# Substitutions in a nanobody against a Bacillales TetR family regulator

The nanobody covered a mostly helical surface of a TetR family transcriptional regulator from Bacillales, where threonines and hydrophobic side chains lay among charged residues, many of them acidic. All structures and outcomes were computed rather than measured, with binding changes reflecting how a structure prediction model rated each interface.

Target sequence: MPKITFFNLPEDKRENLVHAAKKEFARVPLYQASISNIIKDAKIPRGSFYQYFDDKEDAFFYLLNSHVSAYKLHFLEMLRKNNGDIFDAMIDFYTTIITEEKENLQFLRNLFLNMTHRIENVMARSFGENDLNEDFKKISNLINKERLNIQHEHEIFHMMQIISSVTFHNIVKKFAGELPFEEAVNNYRTEIYLLKKGFVSG

Starting nanobody, numbered sequentially along the chain: QVQLVETGGGLVQPGGSLRLSCTASGFDFSLSIMTWYRQAPGKQRELVAVITSLRNRTNYTDSVRGRFTISRDNTKNMVYLQMNSLKPEDTAVYYCNVHTSDSWGQGTQVTVSS

Folding the sequences together gives this model.
């Protein structure tokens, strides 16, 4: 977790440091990232870096938590905009993830192609780890269940787990295979539509 | 109900330009991902361009990248497609849509005559 001195930075200086760190983690995966490159780009001494972060991992997980929080908020907006249709919301969400500006896209690419258990845990906690979790309950309350053929909250949770697994696979496939945008969107839409047929009555 | 009206199509010579416009209503435009599709005679409708609701990011099918530009005006509920360096293979009916909608407008015909 970042040190209190980081949170006490003037906003412009905090944003400059965060941008420098993000640039490095967009350039290479976490395990290859260099504090020297971060401090050079931010134009700060190495000692100043350690006033704000314990290590490069501390800076990385701060950025990861910020990204996950922003995408969670956007996902909830997509769910509301689609009148609780989880399948349409996920199509919008996937399209947003693969239609990012270059630096964010490189960061996401490095993230998804170099997944660790710790990274996965950050994502899982943000969307709810079980059907009793408050974050899951918030998402579940927004899902339109009227056309679904499942009855219980634990079934909704597992539906979400299935959709998440398909989504993760498609993101990895897009980045690892360098798939053209149209192909990636069409493939994902097809797979989500097939899942919808399995969960929708009639 | 989603309503989409495409305008700006026409006949143009190769290398020419057109600007397509789309007026949209019946949904929350500012939160919607907007798209352009095209359908050539005897072919399936294909995705041409996307503009996201989050930070107005854009993406394109490879055949139009660098020649076409999608944009939006959330105050007017309009989406645009600026089409430059037009080629005969761009000849199609062009449709705008909300990314997850299966409701379609009439489209606008673009004809690039060699």
């Amino acid at each position: 977790m970042p040190k209190i001195t980081f949170f006490n930075l003037p906003e412009d200086k905090r944003e400059n440091l965060v941008h420098a760190a993000k640039k490095e983690f967009a350039r290479v995966p976490l395990y290859q990232a260099s504090i020297s490159n971060i401090i050079k780009d931010a134009k700060i001494p190495r000692g100043s870096f350690y006033q704000y972060f314990d290590d490069k991992e501390d800076a990385f997980f701060y950025l990861l938590n910020s990204h996950v929080s922003a995408y969670k908020l956007h996902f909830l907006e997509m769910l509301r905009k689609n009148n609780g249709d989880i399948f349409d919301a996920m199509i919008d969400f996937y399209t947003t993830i693969i239609t990012e500006e270059k630096e964010n896209l490189q960061f996401l690419r490095n993230l998804f192609l170099n997944m660790t258990h710790r990274i996965e845990n950050v994502m899982a906690r943000s969307f709810g780890e079980n059907d009793l979790n408050e974050d899951f309950k918030k998402i579940s309350n927004l899902i339109n269940k009227e056309r679904l053929n499942i009855q219980h909250e634990h079934e909704i949770f597992h539906m979400m787990q299935i959709i998440s697994s398909v989504t993760f696979h498609n993101i990895v496939k897009k980045f690892a295979g360098e798939l053209p945008f149209e192909e990636a969107v069409n493939n994902y839409r097809t797979e989500i539509y097939l899942l919808k047929k399995g969960f929708v009555s009639g | 109900q989603v309503q989409l009206v495409e305008t700006g199509g026409g006949l143009v010579q190769p290398g020419g330009s057109l600007r397509l416009s789309c007026t949209a209503s019946g949904f929350d435009f500012s939160l919607s991902i907007m798209t352009w599709y095209r359908q050539a005679p005897g072919k399936q409708r294909e995705l041409v361009a996307v503009i996201t609701s989050l930070r107005n990011r854009t993406n394109y099918t490879d055949s139009v990248r660098g020649r076409f530009t999608i944009s939006r005006d959330n105050t007017k509920n309009m989406v645009y497609l600026q089409m430059n360096s037009l080629k005969p293979e761009d000849t199609a009916v062009y449709y705008c849509n909300v990314h997850t909608s299966d409701s379609w407008g009439q489209g606008t015909q673009v004809t690039v005559s060699s």

In the starting model, CDR1 lay against target K81, D92 and T95, and CDR2 covered H74, T96, T99 to E101 and F181. CDR3 met target N82, D88, I91, T95 and R189, while the framework reached F181, E182 and V185.

1. N to R at position 59, in CDR2, was predicted to weaken binding greatly. N59 had packed against target T99 and F181, and the mutant could not be placed with confidence. The long, charged arginine may not have fitted the space beside the aromatic ring.

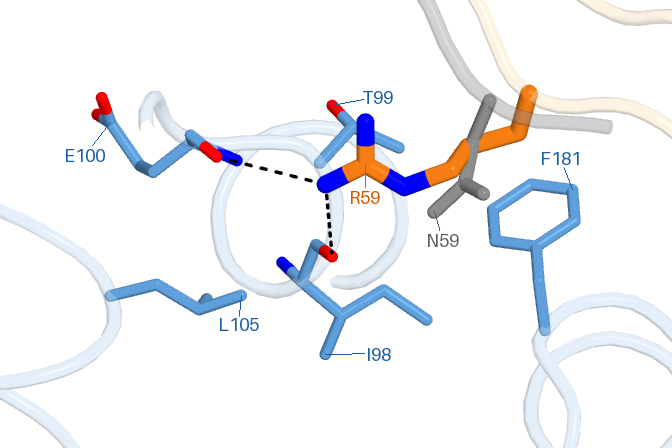
N to R at position 59 near target T99 and F181, with the old side chain gray, the new one orange and target residues blue. Each close-up shows one of several predicted models, with close polar atoms joined by dashes; the text counts only contacts that most of the models share.

2. L to H at position 54, in CDR2, scored below the starting design. Leucine had touched target H74 and T96, whereas histidine hydrogen-bonded to H74 but left T96. The salt bridge from binder R55 to target E100 was among other losses, which together probably outweighed the new bond.

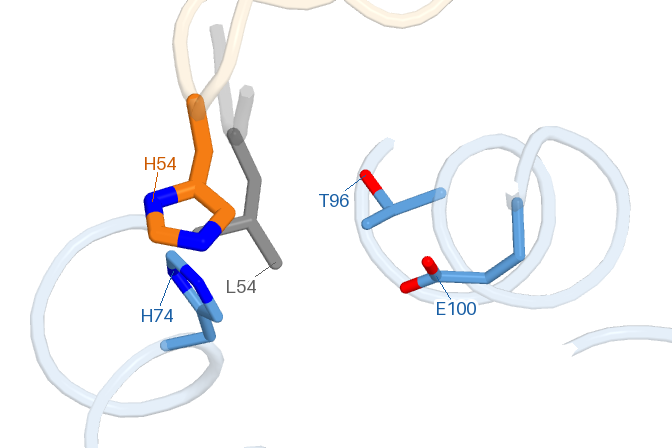
L to H at position 54, with target H74, T96 and E100.

3. V to P at position 50, in CDR2, came out far behind in the prediction. Valine had rested on target F181, and proline gave no reliable binding arrangement. Lacking a backbone amide hydrogen, proline may have disturbed the strand leading into the loop.

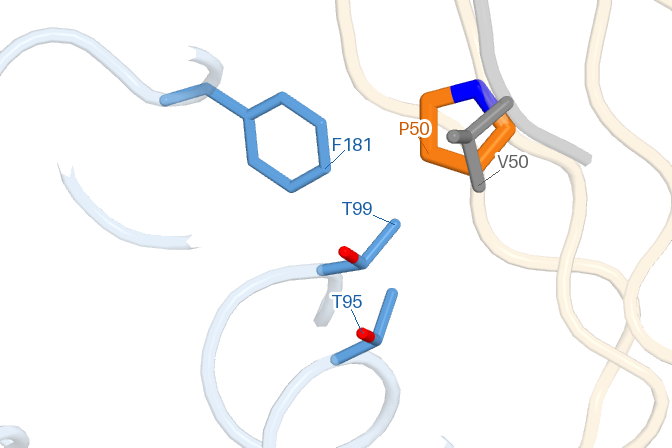
V to P at position 50, with target T95, T99 and F181.

4. L to K at position 31, in CDR1, was predicted to strengthen binding, and this mutant became the current lead. Lysine kept leucine's contact with target K81 and added a salt bridge to E77, although binder I33 lost contact with target T95. The new charge pair plausibly supplied the gain.

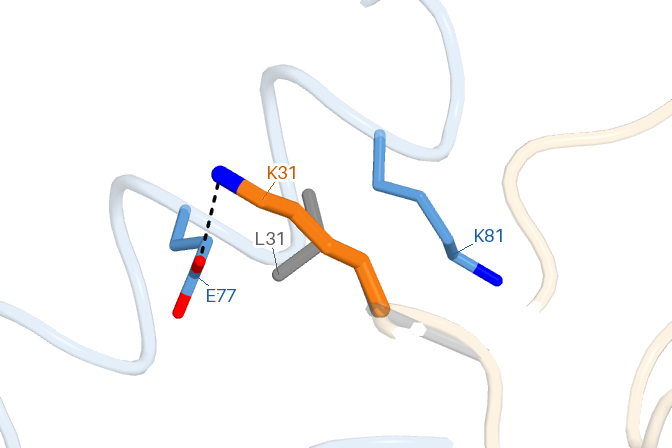
L to K at position 31, with target E77 and K81.

5. I to N at position 33, in CDR1, scored about level with the current lead and was not kept. Packing against target D92 gave way to hydrogen bonds with its side chain and backbone. Binder K31 meanwhile lost contact with target K81, perhaps offsetting the better polar match.

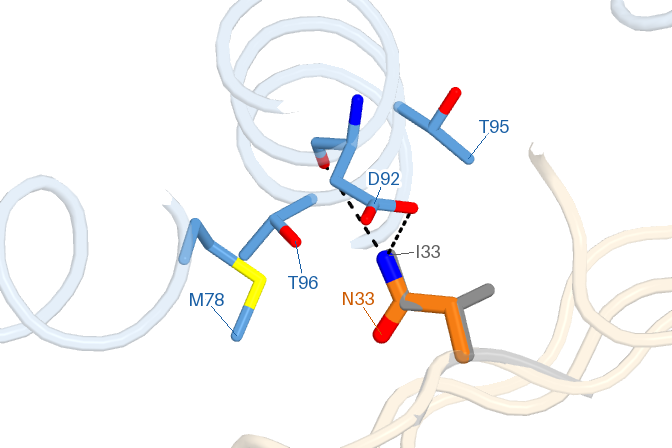
I to N at position 33, with target M78, D92, T95 and T96.

6. For T to Q at position 52, in CDR2, the predicted effect was strongly negative. Threonine had sat against target T99, and the model found no convincing complex with glutamine. The longer side chain may have crowded this contact.

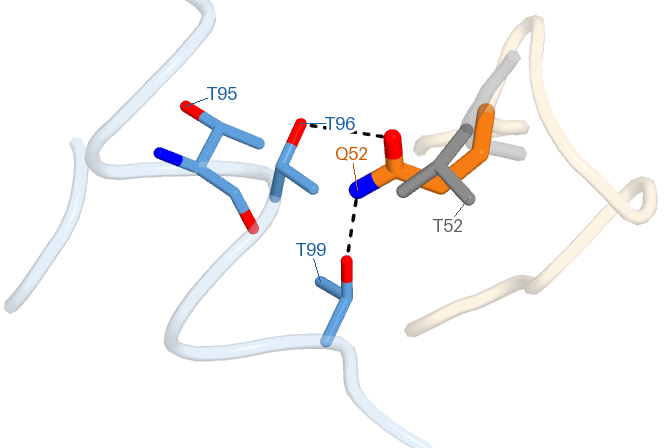
T to Q at position 52, with target T95, T96 and T99.

7. R to Q at position 57, in CDR2, left predicted binding essentially unchanged, and arginine stayed. Glutamine preserved the packing against target T99, E100 and E101 and added a hydrogen bond to the E101 backbone. A positive charge therefore seemed dispensable here, despite the acidic neighbours.

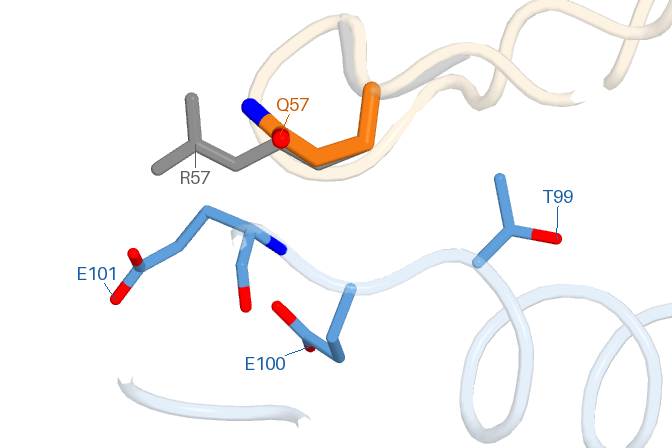
R to Q at position 57, with target T99, E100 and E101.

8. T to N at position 52 made the nanobody much less likely to bind, by the model. Threonine had packed on target T99, but the mutant's placement was uncertain. Since asparagine is shorter than glutamine, length alone seemed an incomplete explanation, and polarity or the loss of threonine's branched shape may have mattered.

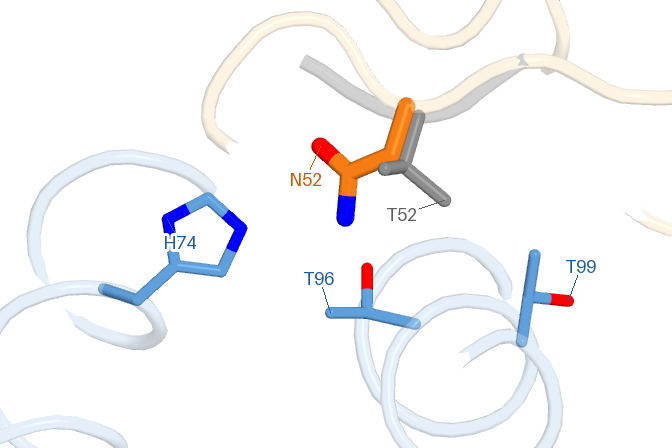
T to N at position 52, laid onto the earlier design's pose, with target H74, T96 and T99.

9. L to F at position 54 came out about even in the prediction and was not carried forward. The ring retained leucine's contacts with target H74 and T96 and reached A70 and Y71, while binder R57 gained a salt bridge to target E100. There was apparently room for a larger hydrophobic group, but the added contacts brought no clear benefit.

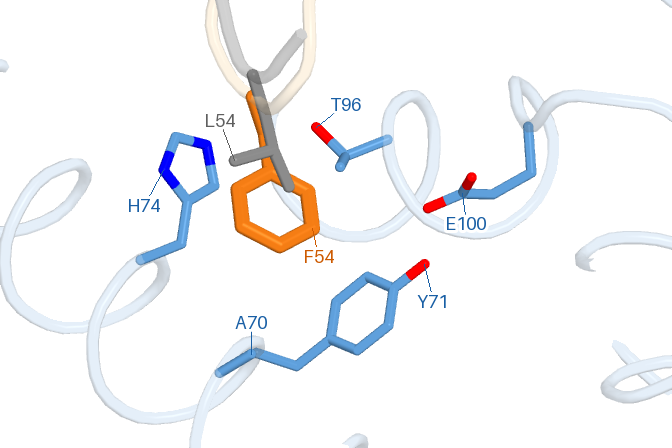
L to F at position 54, with target A70, Y71, H74 and T96.

10. T to P at position 100, in CDR3, scored far below the current lead. Threonine had packed against target D88 and I91, and no dependable pose emerged with proline. Removing the hydroxyl and constraining the backbone of this short loop could both have contributed.

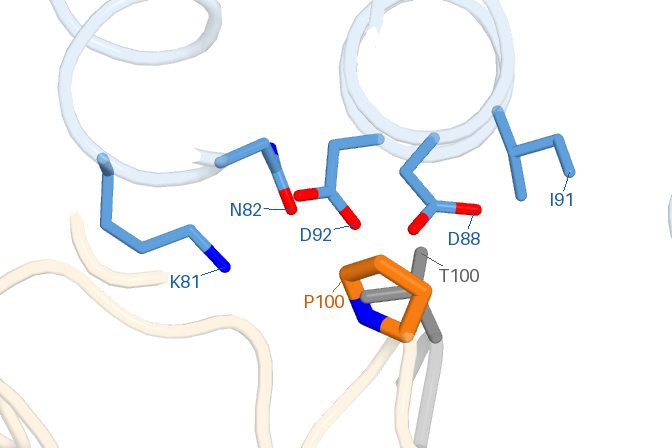
T to P at position 100, laid onto the earlier design's pose, with target N82, D88 and I91.

11. V to Q at position 50 was predicted to weaken binding sharply. In the current lead, valine touched target T95 and F181, whereas the mutant had no well-defined position on the target. A longer, polar side chain was probably a poor match for this partly aromatic patch.

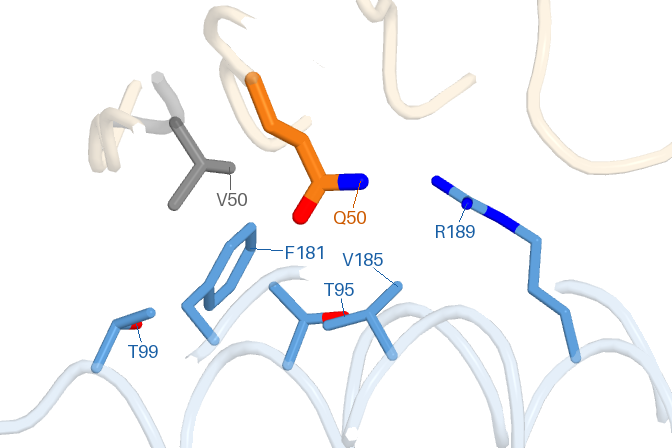
V to Q at position 50, with target T95, T99 and F181.

12. T to V at position 52 came out ahead in the prediction and joined K31 in the current lead. Both side chains packed against target T99, so the contacts alone did not explain the gain. Valine keeps threonine's shape while replacing its hydroxyl with a methyl group, which may have made it easier to bury.

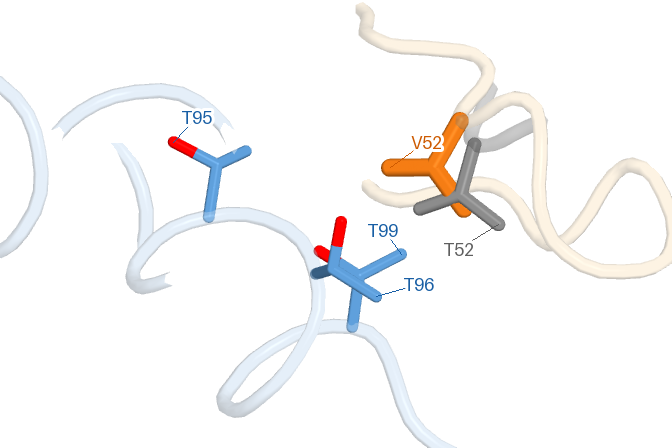
T to V at position 52, with target T95, T96 and T99.

13. K to Q at position 31 had a negative predicted effect. Lysine had touched target E77 and K81, while glutamine reached only K81. This suggested a benefit from a positive side chain near E77, although the earlier salt bridge was no longer seen in the current lead.

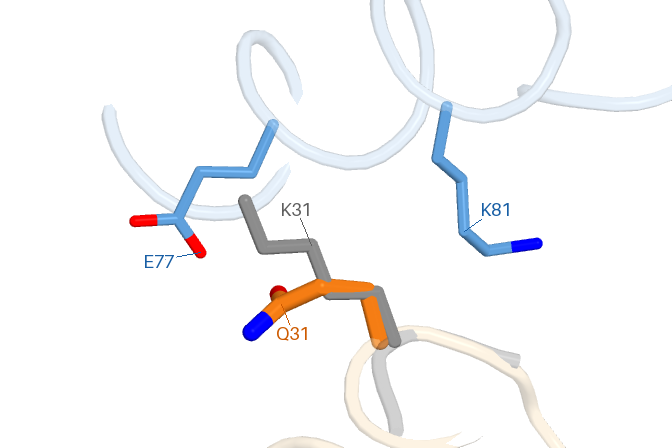
K to Q at position 31, with target E77 and K81.

14. With V to M at position 50, the nanobody was far less likely to bind, by the model. Valine's packing on target T95 and F181 gave way to an unreliable complex. Hydrophobic character evidently did not suffice, and together with proline and glutamine, this pointed to a need for valine's compact, branched shape.

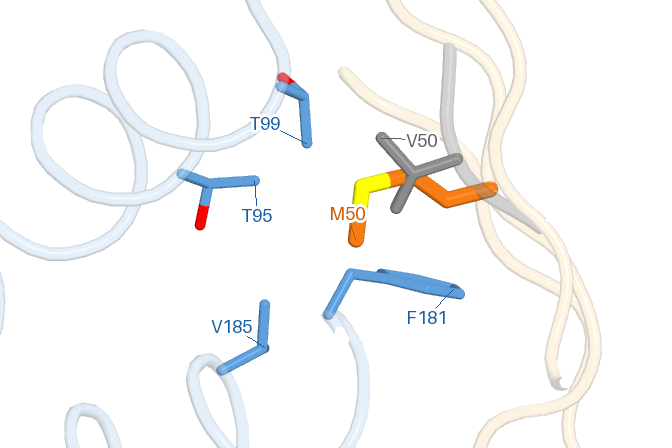
V to M at position 50, with target T95, T99, F181 and V185.

15. I to R at position 33 fell far behind the current lead in the prediction. Isoleucine had rested on target D92, and although arginine can pair with aspartate, the model could not settle on a binding mode. Its bulk may have outweighed any charge attraction.

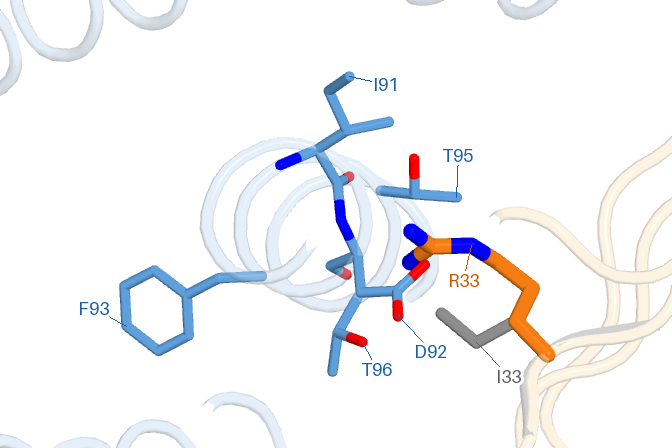
I to R at position 33, laid onto the earlier design's pose, with target D92, T95 and T96.

16. I to N at position 33, now made alongside V52, was predicted to strengthen binding and entered the current lead. Asparagine again replaced packing on target D92 with hydrogen bonds to its side chain and backbone. Binder Y37 lost a hydrogen bond to target R189, and binder H99 lost contact with target I91. The same substitution had been neutral in mutant 5, so its value may have depended on V52, though variation between predictions could also have contributed.

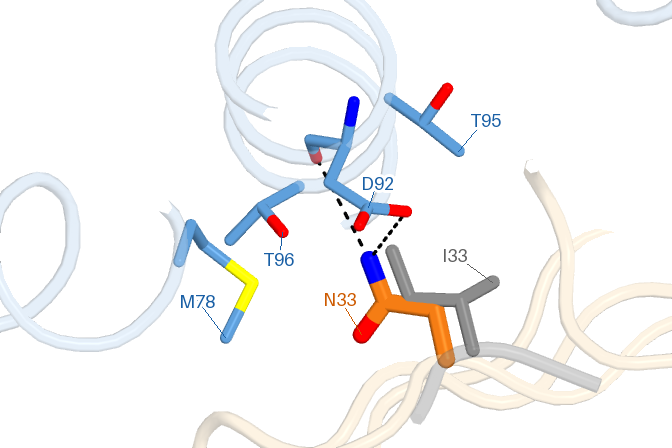
I to N at position 33, with target M78, D92, T95 and T96.

17. V to H at position 52 had a large negative predicted effect. Valine had packed against target T95 and T99, and the histidine mutant could not be positioned reliably. As with glutamine and asparagine, a larger polar group appeared unsuited to this site.

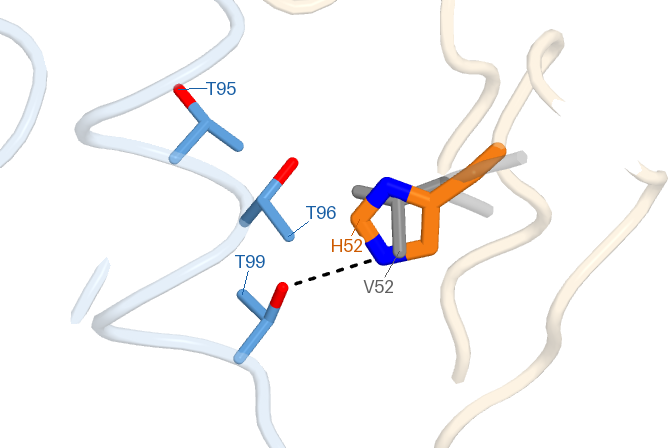
V to H at position 52, with target T95, T96 and T99.

18. T to Y at position 100 scored far below the current lead. Tyrosine kept the contact with target I91, packed on R189 and hydrogen-bonded to T95, but gave up threonine's hydrogen bond to N82 and its packing on D88. Binder H99 also lost its backbone hydrogen bond to target R189, suggesting that the ring disrupted how CDR3 was seated.

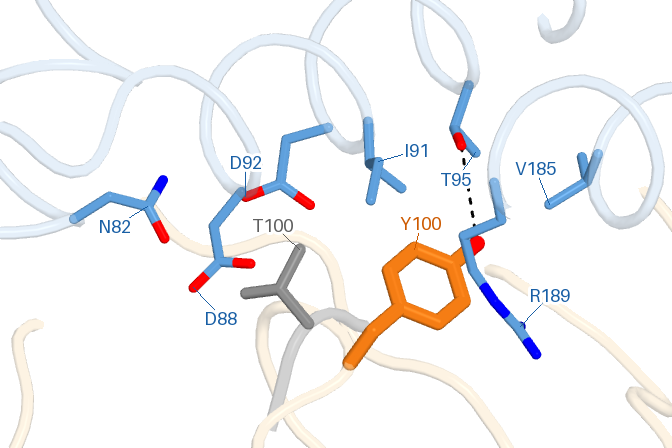
T to Y at position 100, with target N82, D88, I91, T95 and R189.

The best design overall was mutant 16, which combined L to K at position 31, I to N at position 33 and T to V at position 52. It came out far ahead of the starting nanobody in the prediction, and its interface was modelled with confidence.

Final sequence: QVQLVETGGGLVQPGGSLRLSCTASGFDFSKSNMTWYRQAPGKQRELVAVIVSLRNRTNYTDSVRGRFTISRDNTKNMVYLQMNSLKPEDTAVYYCNVHTSDSWGQGTQVTVSS

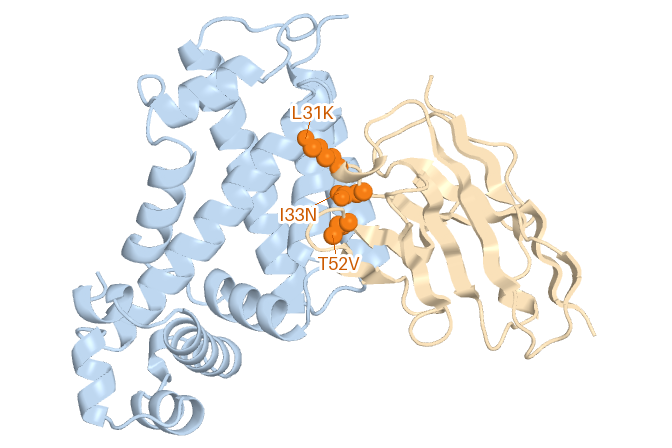
The whole final complex, with the target pale blue, the binder pale orange and the side chains that differ from the start as orange spheres.

Against this target, the predictions favored compact, branched hydrophobic side chains at binder positions 50 and 52, over target T95, T99 and F181. Around these, they favored small polar residues: N33 bonding to target D92, N59 to the backbone of target I98, and T100 to target N82. Lysine was the best residue tried at position 31, although it touched only target K81 in the final model. Position 54 accepted leucine or phenylalanine, and position 57 arginine or glutamine. Binder L47, R55, T61 and H99 also contributed contacts but were never varied.

The predictions argued against proline at positions 50 and 100, histidine at 54, and long or bulky replacements at 33, 50, 52, 59 and 100. At these last five sites, they favored keeping side chains small and matching their polarity to the neighbouring target surface.